The surface this binder covered was a stretch of helices on a DUF7674 family protein from Paenibacillus, where aromatic and aliphatic side chains lay among charged ones. The binder, a 66-residue miniprotein, met it with two helices and the loop between them.

The target sequence: MIQKEQVMDMIIKACLSYKNRYSIYLKDNYEVGEERLLYVDITDFIDHMFERYQKRCIEELDKVFDCIEELHLNGDDYVKEWATIGFLEIFRTNYYERILSLMNLIFI

The starting binder: SIEEIKEEFEIALDYLKYIRREYGLNSEGISPEYFPPSDLSPEGKKKEIATIRKTIAIAKALIKAP

In silico complex, binder last:
């Protein structure tokens, strides 16, 4: 079964463009030996996804959702929960807020 | 239309939360925000797997919409 520690490596394999940003994120937000908080880490990755979406770089995003499905199907209980209730819920909230916010700025 | 796809995504996610709240093995008046996948009944597990596959398909459609 896929474990918590494998999740971000699988995400980066699906979305290679995040690899360098992720290295910077870790340096800026964690100290050596600090426990990783995947439910906090989602936000930086979601930000990256929406930057890629705005540039219409869709192929990586399609692979990310395939990865999320695999995490749900083959993950342990923590990973299954992170993939669906965690990731998909945060994606939904951020997608609507970002798209709505951009549309309002353009038309206001 | 993108608005119809957005509604489908919302419904699918709401249904996932519904499954996680209603199909627990210990659902007698306890109100956790969700049951972990290992605590779902066999019917709940089947519904959850089917729903996540649908949710992923909808999310892919959402990012591809014009």
């Amino acid at each position: 079964m896929i474990q918590k520690e494998q999740v971000m490596d699988m995400i980066i394999k699906a979305c290679l463009s995040y690899k360098n940003r992720y290295s910077i994120y870790l340096k800026d937000n964690y100290e050596v030996g600090e426990e990783r908080l995947l439910y906090v880490d989602i936000t930086d990755f979601i930000d990256h996804m929406f930057e890629r979406y705005q540039k219409r770089c869709i192929e990586e995003l399609d692979k990310v959702f395939d990865c999320i499905e695999e995490l749900h199907l083959n993950g342990d209980d923590y990973v299954k929960e992170w993939a669906t209730i965690g990731f998909l819920e945060i994606f939904r909230t951020n997608y609507y807020e970002r798209i709505l916010s951009l549309m309002n700025l353009i038309f206001i | 239309s993108i608005e119809e796809i957005k509604e489908e995504f919302e419904i699918a996610l709401d249904y996932l939360k519904y499954i996680r709240r209603e199909y627990g093995l210990n659902s007698e008046g306890i109100s956790p925000e969700y049951f972990p996948p290992s605590d779902l009944s066999p019917e709940g597990k089947k519904k959850e797997i089917a729903t996540i596959r649908k949710t992923i398909a909808i999310a892919k459609a959402l990012i591809k919409a014009p």

Every structure and binding effect here was computed, and none was measured. Each mutant was built on, and compared with, the best design so far, which we call the parent sequence.

## Mutant 1

We began with Glu10Gln + Lys64Phe. Binder Glu10 had rested against target Arg92, and Lys64 had formed a salt bridge with target Asp62. The predicted association was disfavored relative to the parent sequence. Gln10 hydrogen-bonded to Arg92 and Phe64 reached target Ile58, perhaps too little return for the lost charge pair.

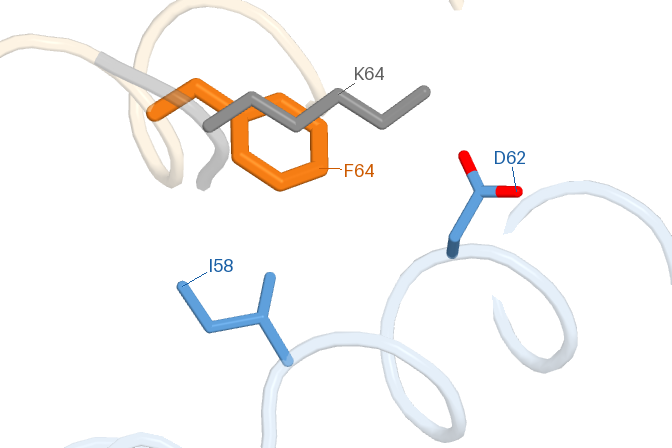
Lys64Phe near target Ile58 and Asp62, with the old side chain gray, the new one orange and target residues blue. Only one of the repeated predictions is pictured each time, with dashes for its possible hydrogen bonds; the description keeps to bonds found in a majority of the models.

## Mutant 2

Ile56His replaced a second-helix residue nestled against target Phe65, Ile68 and Glu69. This binder was predicted to bind far more weakly than the parent sequence. Histidine kept those neighbors, but the pose shifted and binder Glu48 lost target His72. A polar ring probably suited this largely greasy spot poorly.

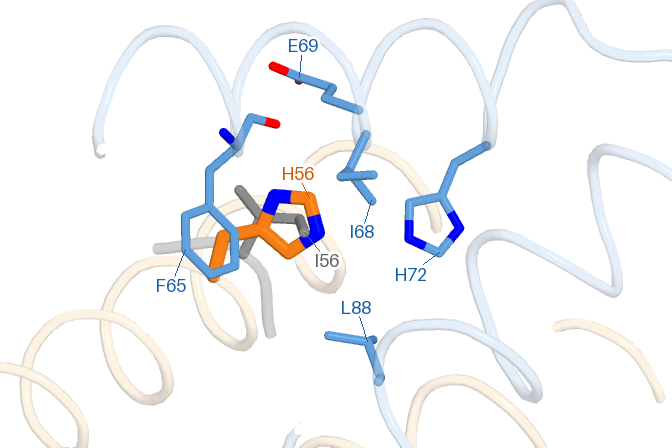
Ile56His among target Phe65, Ile68 and Glu69.

## Mutant 3

Next came Leu13Ile + Arg53Asn. Binder Leu13 had lain against target Leu88, Glu89 and Arg92, while Arg53 grazed target Glu69. Modelled binding dropped sharply, and no reliable pose emerged. Isoleucine's branching may have fitted badly, or asparagine may have weakened the second helix.

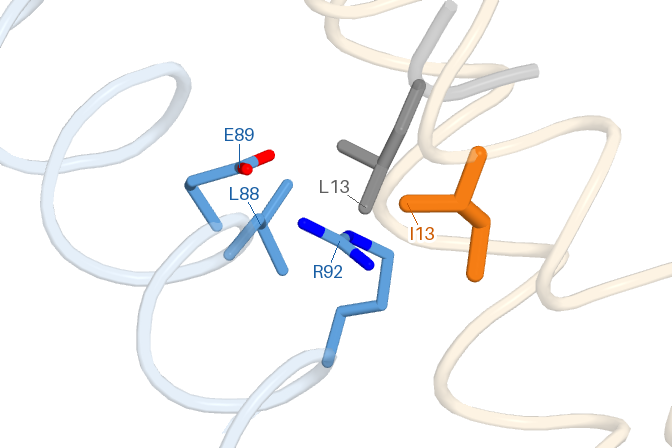
Leu13Ile overlaid on the parent pose, beside target Leu88, Glu89 and Arg92.

## Mutant 4

In Lys60Pro + Leu62Asn, the old lysine had touched target Asp62 and Phe65 and paired with Asp66, and the leucine had touched target Tyr95. Association was strongly disfavored in the prediction, with no trustworthy placement. Proline likely disrupted the helix, though the loss of a charge and a hydrophobic side chain could also have mattered.

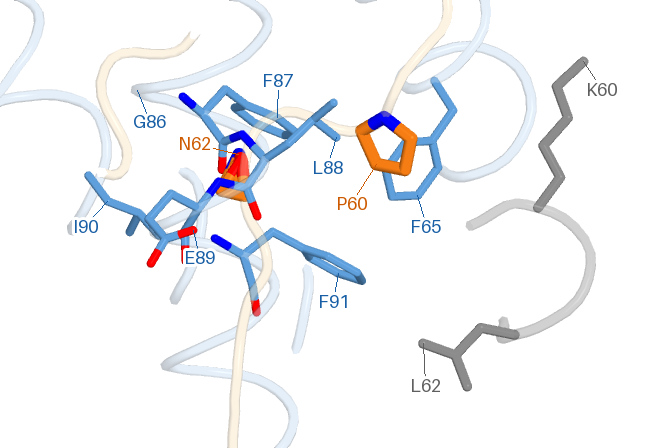
Lys60Pro + Leu62Asn overlaid on the parent pose, with target Phe65 and Phe91 among the residues drawn.

## Mutant 5

Glu10Gln + Ile49Asp altered the binder's contacts with target Arg92 and Leu73, respectively. This mutant was expected to bind more weakly than the parent sequence. Both contacts survived, but binder Glu48 lost its hydrogen bond to target His72. Placing a carboxylate against leucine was plausibly costly, although neither substitution was tested alone.

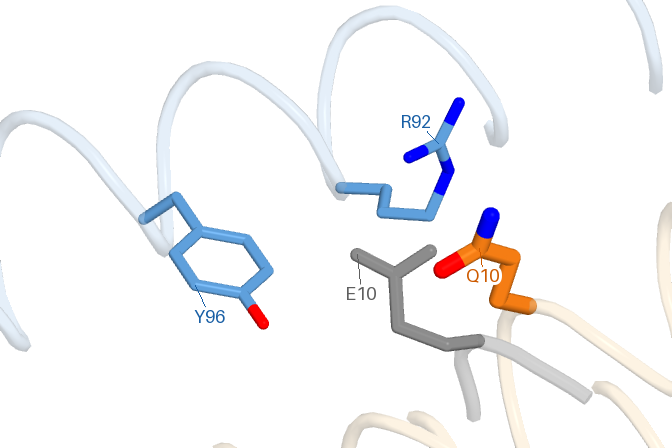
Glu10Gln beside target Arg92 and Tyr96.

## Mutant 6

With Glu10Ser + Lys60Arg, we revisited the binder residues facing target Arg92 and the Asp62, Phe65 and Asp66 patch. Binding fell in the model. Arg60 bridged both aspartates, yet Ser10 scarcely reached Arg92, and binder Ser38 lost its hydrogen bond to target Asp77. Those losses may have outweighed the added pairing.

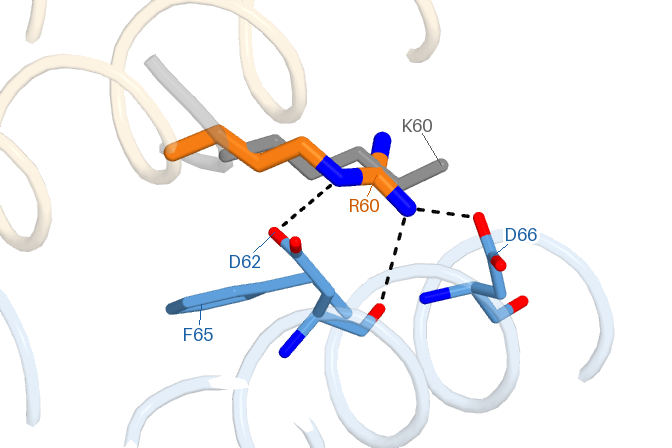
Lys60Arg with target Asp62, Phe65 and Asp66.

## Mutant 7

Glu10Leu + Ile56Gly replaced the glutamate beside target Arg92 and the isoleucine against target Phe65, Ile68 and Glu69. The computed association was heavily disfavored, and the binder could not be placed with confidence. Glycine presumably left a cavity and loosened the helix, though Leu10 may have contributed.

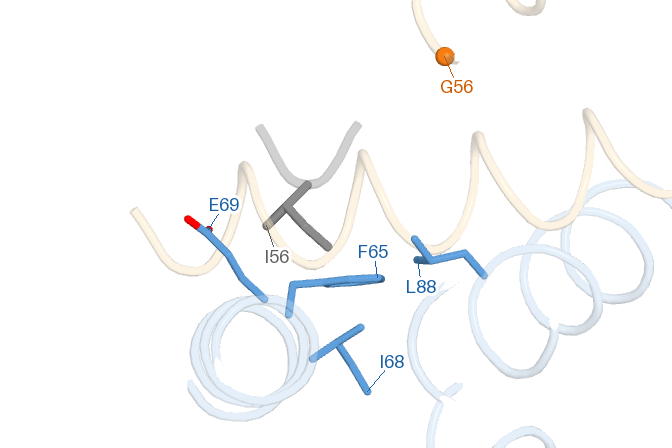
Leu88, Phe65, Ile68 and Glu69 of the target around Ile56Gly, overlaid on the parent pose.

## Mutant 8

Lys60Met, on its own, changed the lysine that lay along target Phe65 and paired with Asp66. This binder was predicted to bind much more weakly, with no dependable pose. Methionine is similarly long but neutral, suggesting that this acidic patch needed the positive charge.

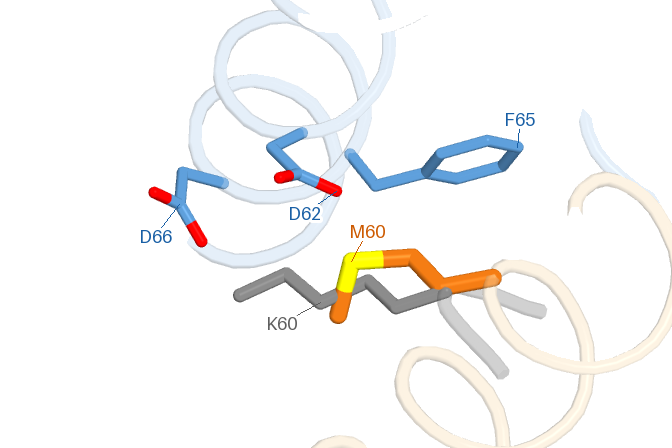
Lys60Met near target Asp62, Phe65 and Asp66.

## Mutant 9

We then tried Lys6Arg + Ile63Pro. Binder Lys6 had leaned on target Tyr95 and Tyr96, and Ile63 had sat among target Tyr53, Leu61, Phe65 and Phe91. Predicted binding fell steeply, leaving no credible pose. A helix-breaking proline in that hydrophobic pocket was the likelier cause.

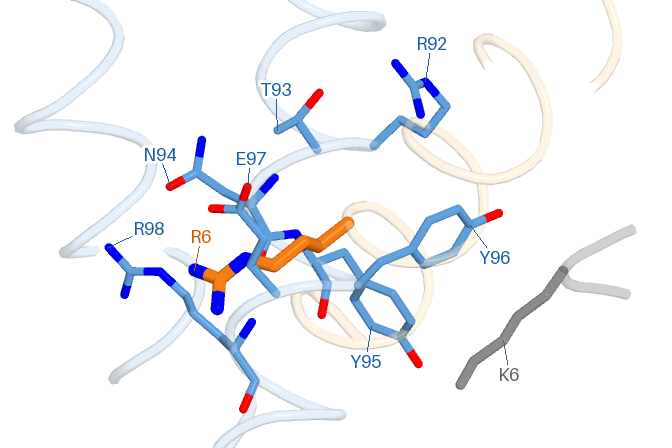
Lys6Arg overlaid on the parent pose, near target Tyr95 and Tyr96.

## Mutant 10

Glu10Tyr changed only the binder residue lying against target Arg92. The modelled association was disfavored relative to the parent sequence. Tyrosine still touched the arginine, while the distant hydrogen bond from binder Ser38 to target Asp77 disappeared. A bulky, neutral ring may have complemented Arg92 less well than an acid.

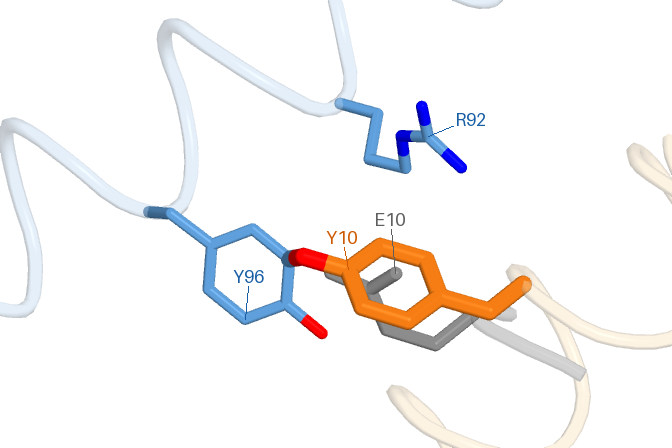
Glu10Tyr beside target Arg92 and Tyr96.

## Mutant 11

Lys6Ala shortened the side chain resting on target Tyr95 and Tyr96. This binder was predicted to bind more strongly, and it became the parent sequence. Alanine only brushed target Tyr96 and Leu100, but binder Ile2 now met Leu100 and Phe9 met target Leu88. Removing the long lysine apparently let the first helix settle closer.

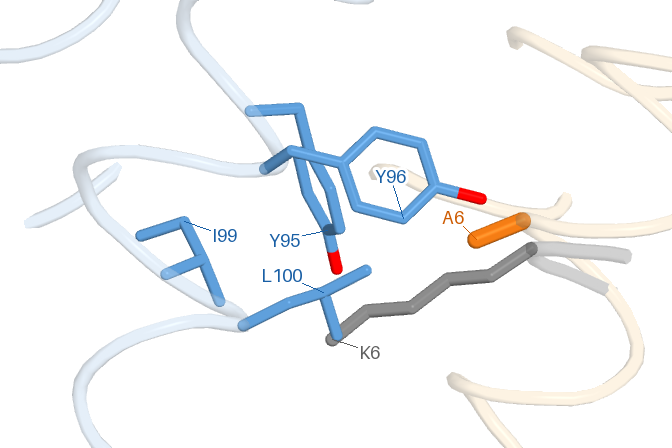
Lys6Ala with target Tyr95, Tyr96, Ile99 and Leu100.

## Mutant 12

In Pro37Val + Ile52Val, the loop proline had lacked a lasting partner, and the isoleucine had touched target His72 and Leu73. Binding rose in the model, and both substitutions were carried forward. Val37 reached target Lys80, while Val52 lay against His72 and Thr84. Binder Arg20, Tyr34 and Pro36 gained target Glu81, Ile85 and Asp77, respectively, although Ile49 lost Leu73. The pair probably helped by engaging the loop.

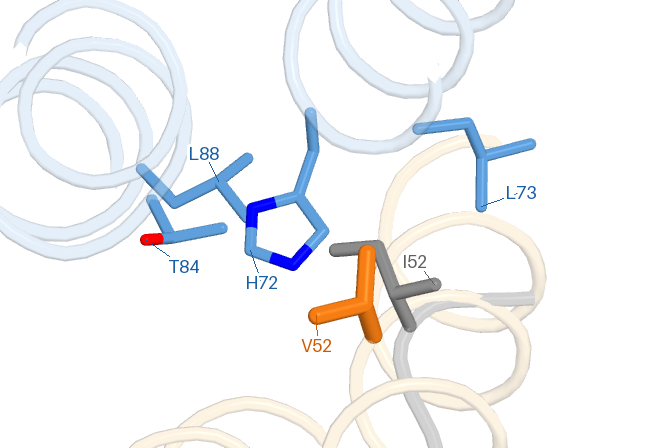
Ile52Val among target His72, Leu73, Thr84 and Leu88.

## Mutant 13

Tyr34Leu + Glu48Tyr followed. Binder Tyr34 had touched target Ile85, and Glu48 had hydrogen-bonded to target His72. The predicted association was favored, making this the parent sequence. Leu34 hardly reached Ile85, but Tyr48 lay against His72 and hydrogen-bonded to its backbone, while binder Ile49 and Val52 regained target Leu73. Better packing there could explain the gain, though the substitutions were never separated.

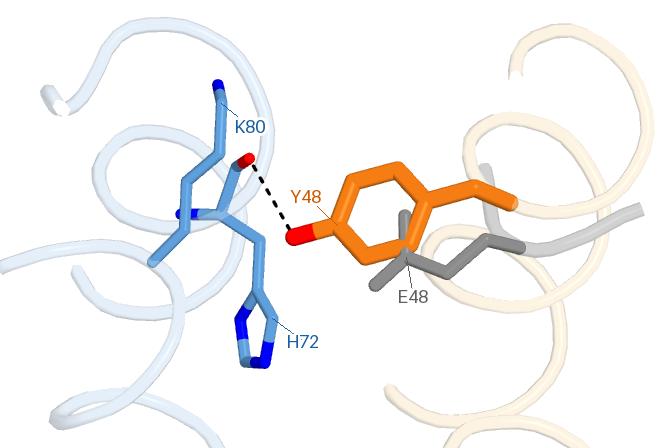
Glu48Tyr with target His72 and Lys80.

## Mutant 14

For Leu16Gln + Ile63Trp, the leucine had skimmed target His72 and Thr84, and the isoleucine had occupied the pocket at target Phe65 and Phe91. This binder was computed to bind more weakly. Gln16 hydrogen-bonded to Thr84 and Trp63 reached further, to target Met49 and Phe50, but binder Lys60 lost a salt bridge to target Asp62. Tryptophan may have crowded the pocket, or glutamine may have disturbed the binder's own packing.

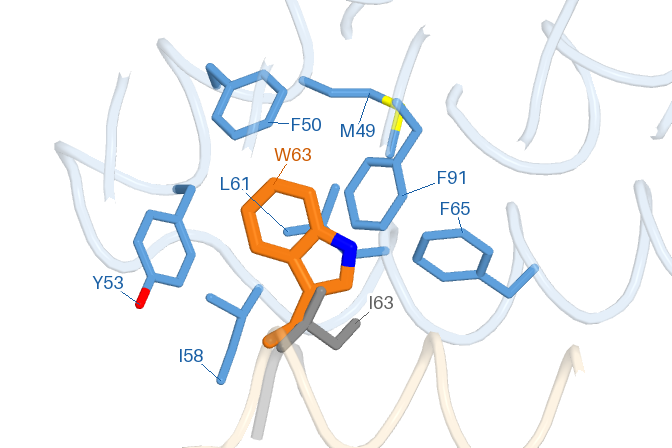
Ile63Trp among target Met49, Phe50, Tyr53, Leu61, Phe65 and Phe91.

## Mutant 15

Glu10Ser + Pro66Gln replaced a glutamate by now salt-bridged to target Arg92 and a terminal proline with no regular partner. Modelled binding held about steady, and the parent sequence stayed. Ser10 hydrogen-bonded to Arg92, and Gln66 made only glancing contacts. Binder Asp14 took over the salt bridge, which perhaps compensated.

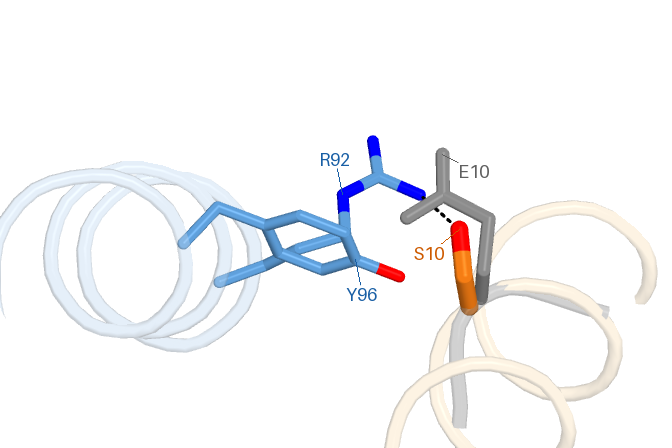
Glu10Ser beside target Arg92 and Tyr96.

## Mutant 16

Glu10Asp + Asp39Glu swapped acids at the binder's contact with target Arg92 and at a loop position without a stable partner. The predicted association was on par with the parent sequence, which was retained. Asp10 kept the salt bridge and hydrogen-bonded to target Tyr96, while Glu39 stayed unengaged. Conserving the charges probably explained the similarity.

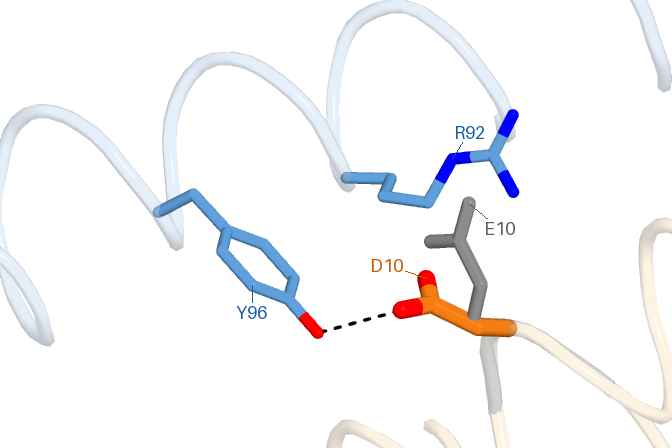
Glu10Asp beside target Arg92 and Tyr96.

## Mutant 17

Leu25Lys changed a loop residue that had no persistent contact with the target. This binder was expected to bind about as strongly as the parent sequence, and was not adopted. Lysine found no partner either, consistent with a position outside the interface.

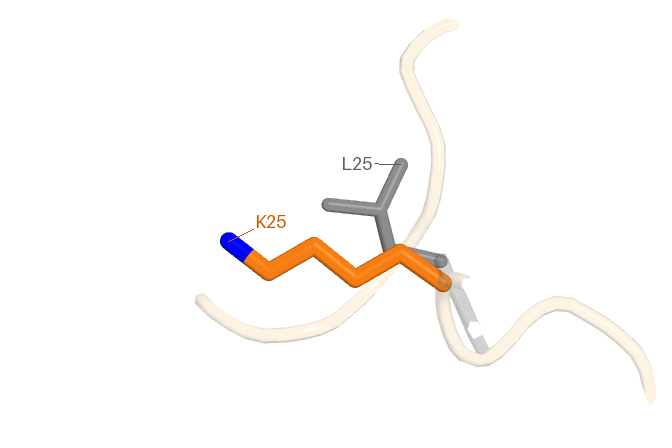
Leu25Lys, with no target residue near enough to draw.

## What this target wants

The best design was mutant 13, carrying Lys6Ala + Tyr34Leu + Pro37Val + Glu48Tyr + Ile52Val. It was predicted to bind far better than the starting binder, with a confidently modelled interface.

Its sequence: SIEEIAEEFEIALDYLKYIRREYGLNSEGISPELFPVSDLSPEGKKKYIATVRKTIAIAKALIKAP

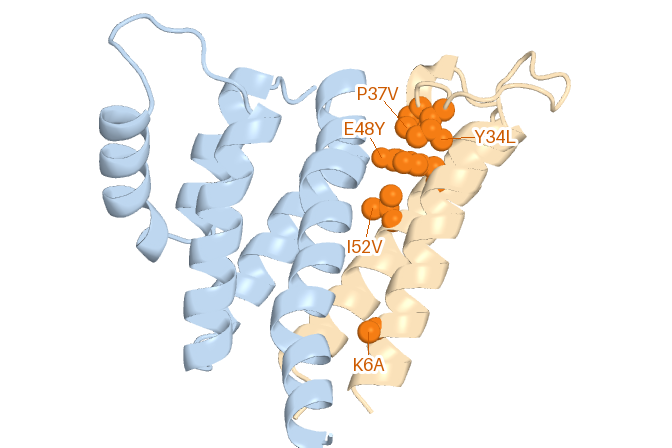
The final complex, with the target pale blue, the binder pale orange and substituted side chains as orange spheres.

The predictions favored a hydrophobic center: binder Ile56 and Ile63 around target Phe65, with Phe9 and Leu13 against target Leu88. They favored a small residue at binder position 6, with Ile2 reaching target Leu100. Around target His72, Leu73 and Lys80, they favored Val37, Tyr48 and Val52, though each arrived as part of a pair.

Complementary charges bordered this center. Binder Lys60 had the clearest support, facing target Asp62 and Asp66 alongside Lys64, while binder Lys17 and Arg20 paired with target Glu89 and Glu81. An acid at binder position 10, or possibly 14, suited target Arg92.

The predictions argued against histidine at binder position 56, neutral methionine at 60 and tyrosine at 10. With less certainty, since these came in pairs, they also discouraged proline or glycine in the second helix, an acid at 49 and tryptophan at 63.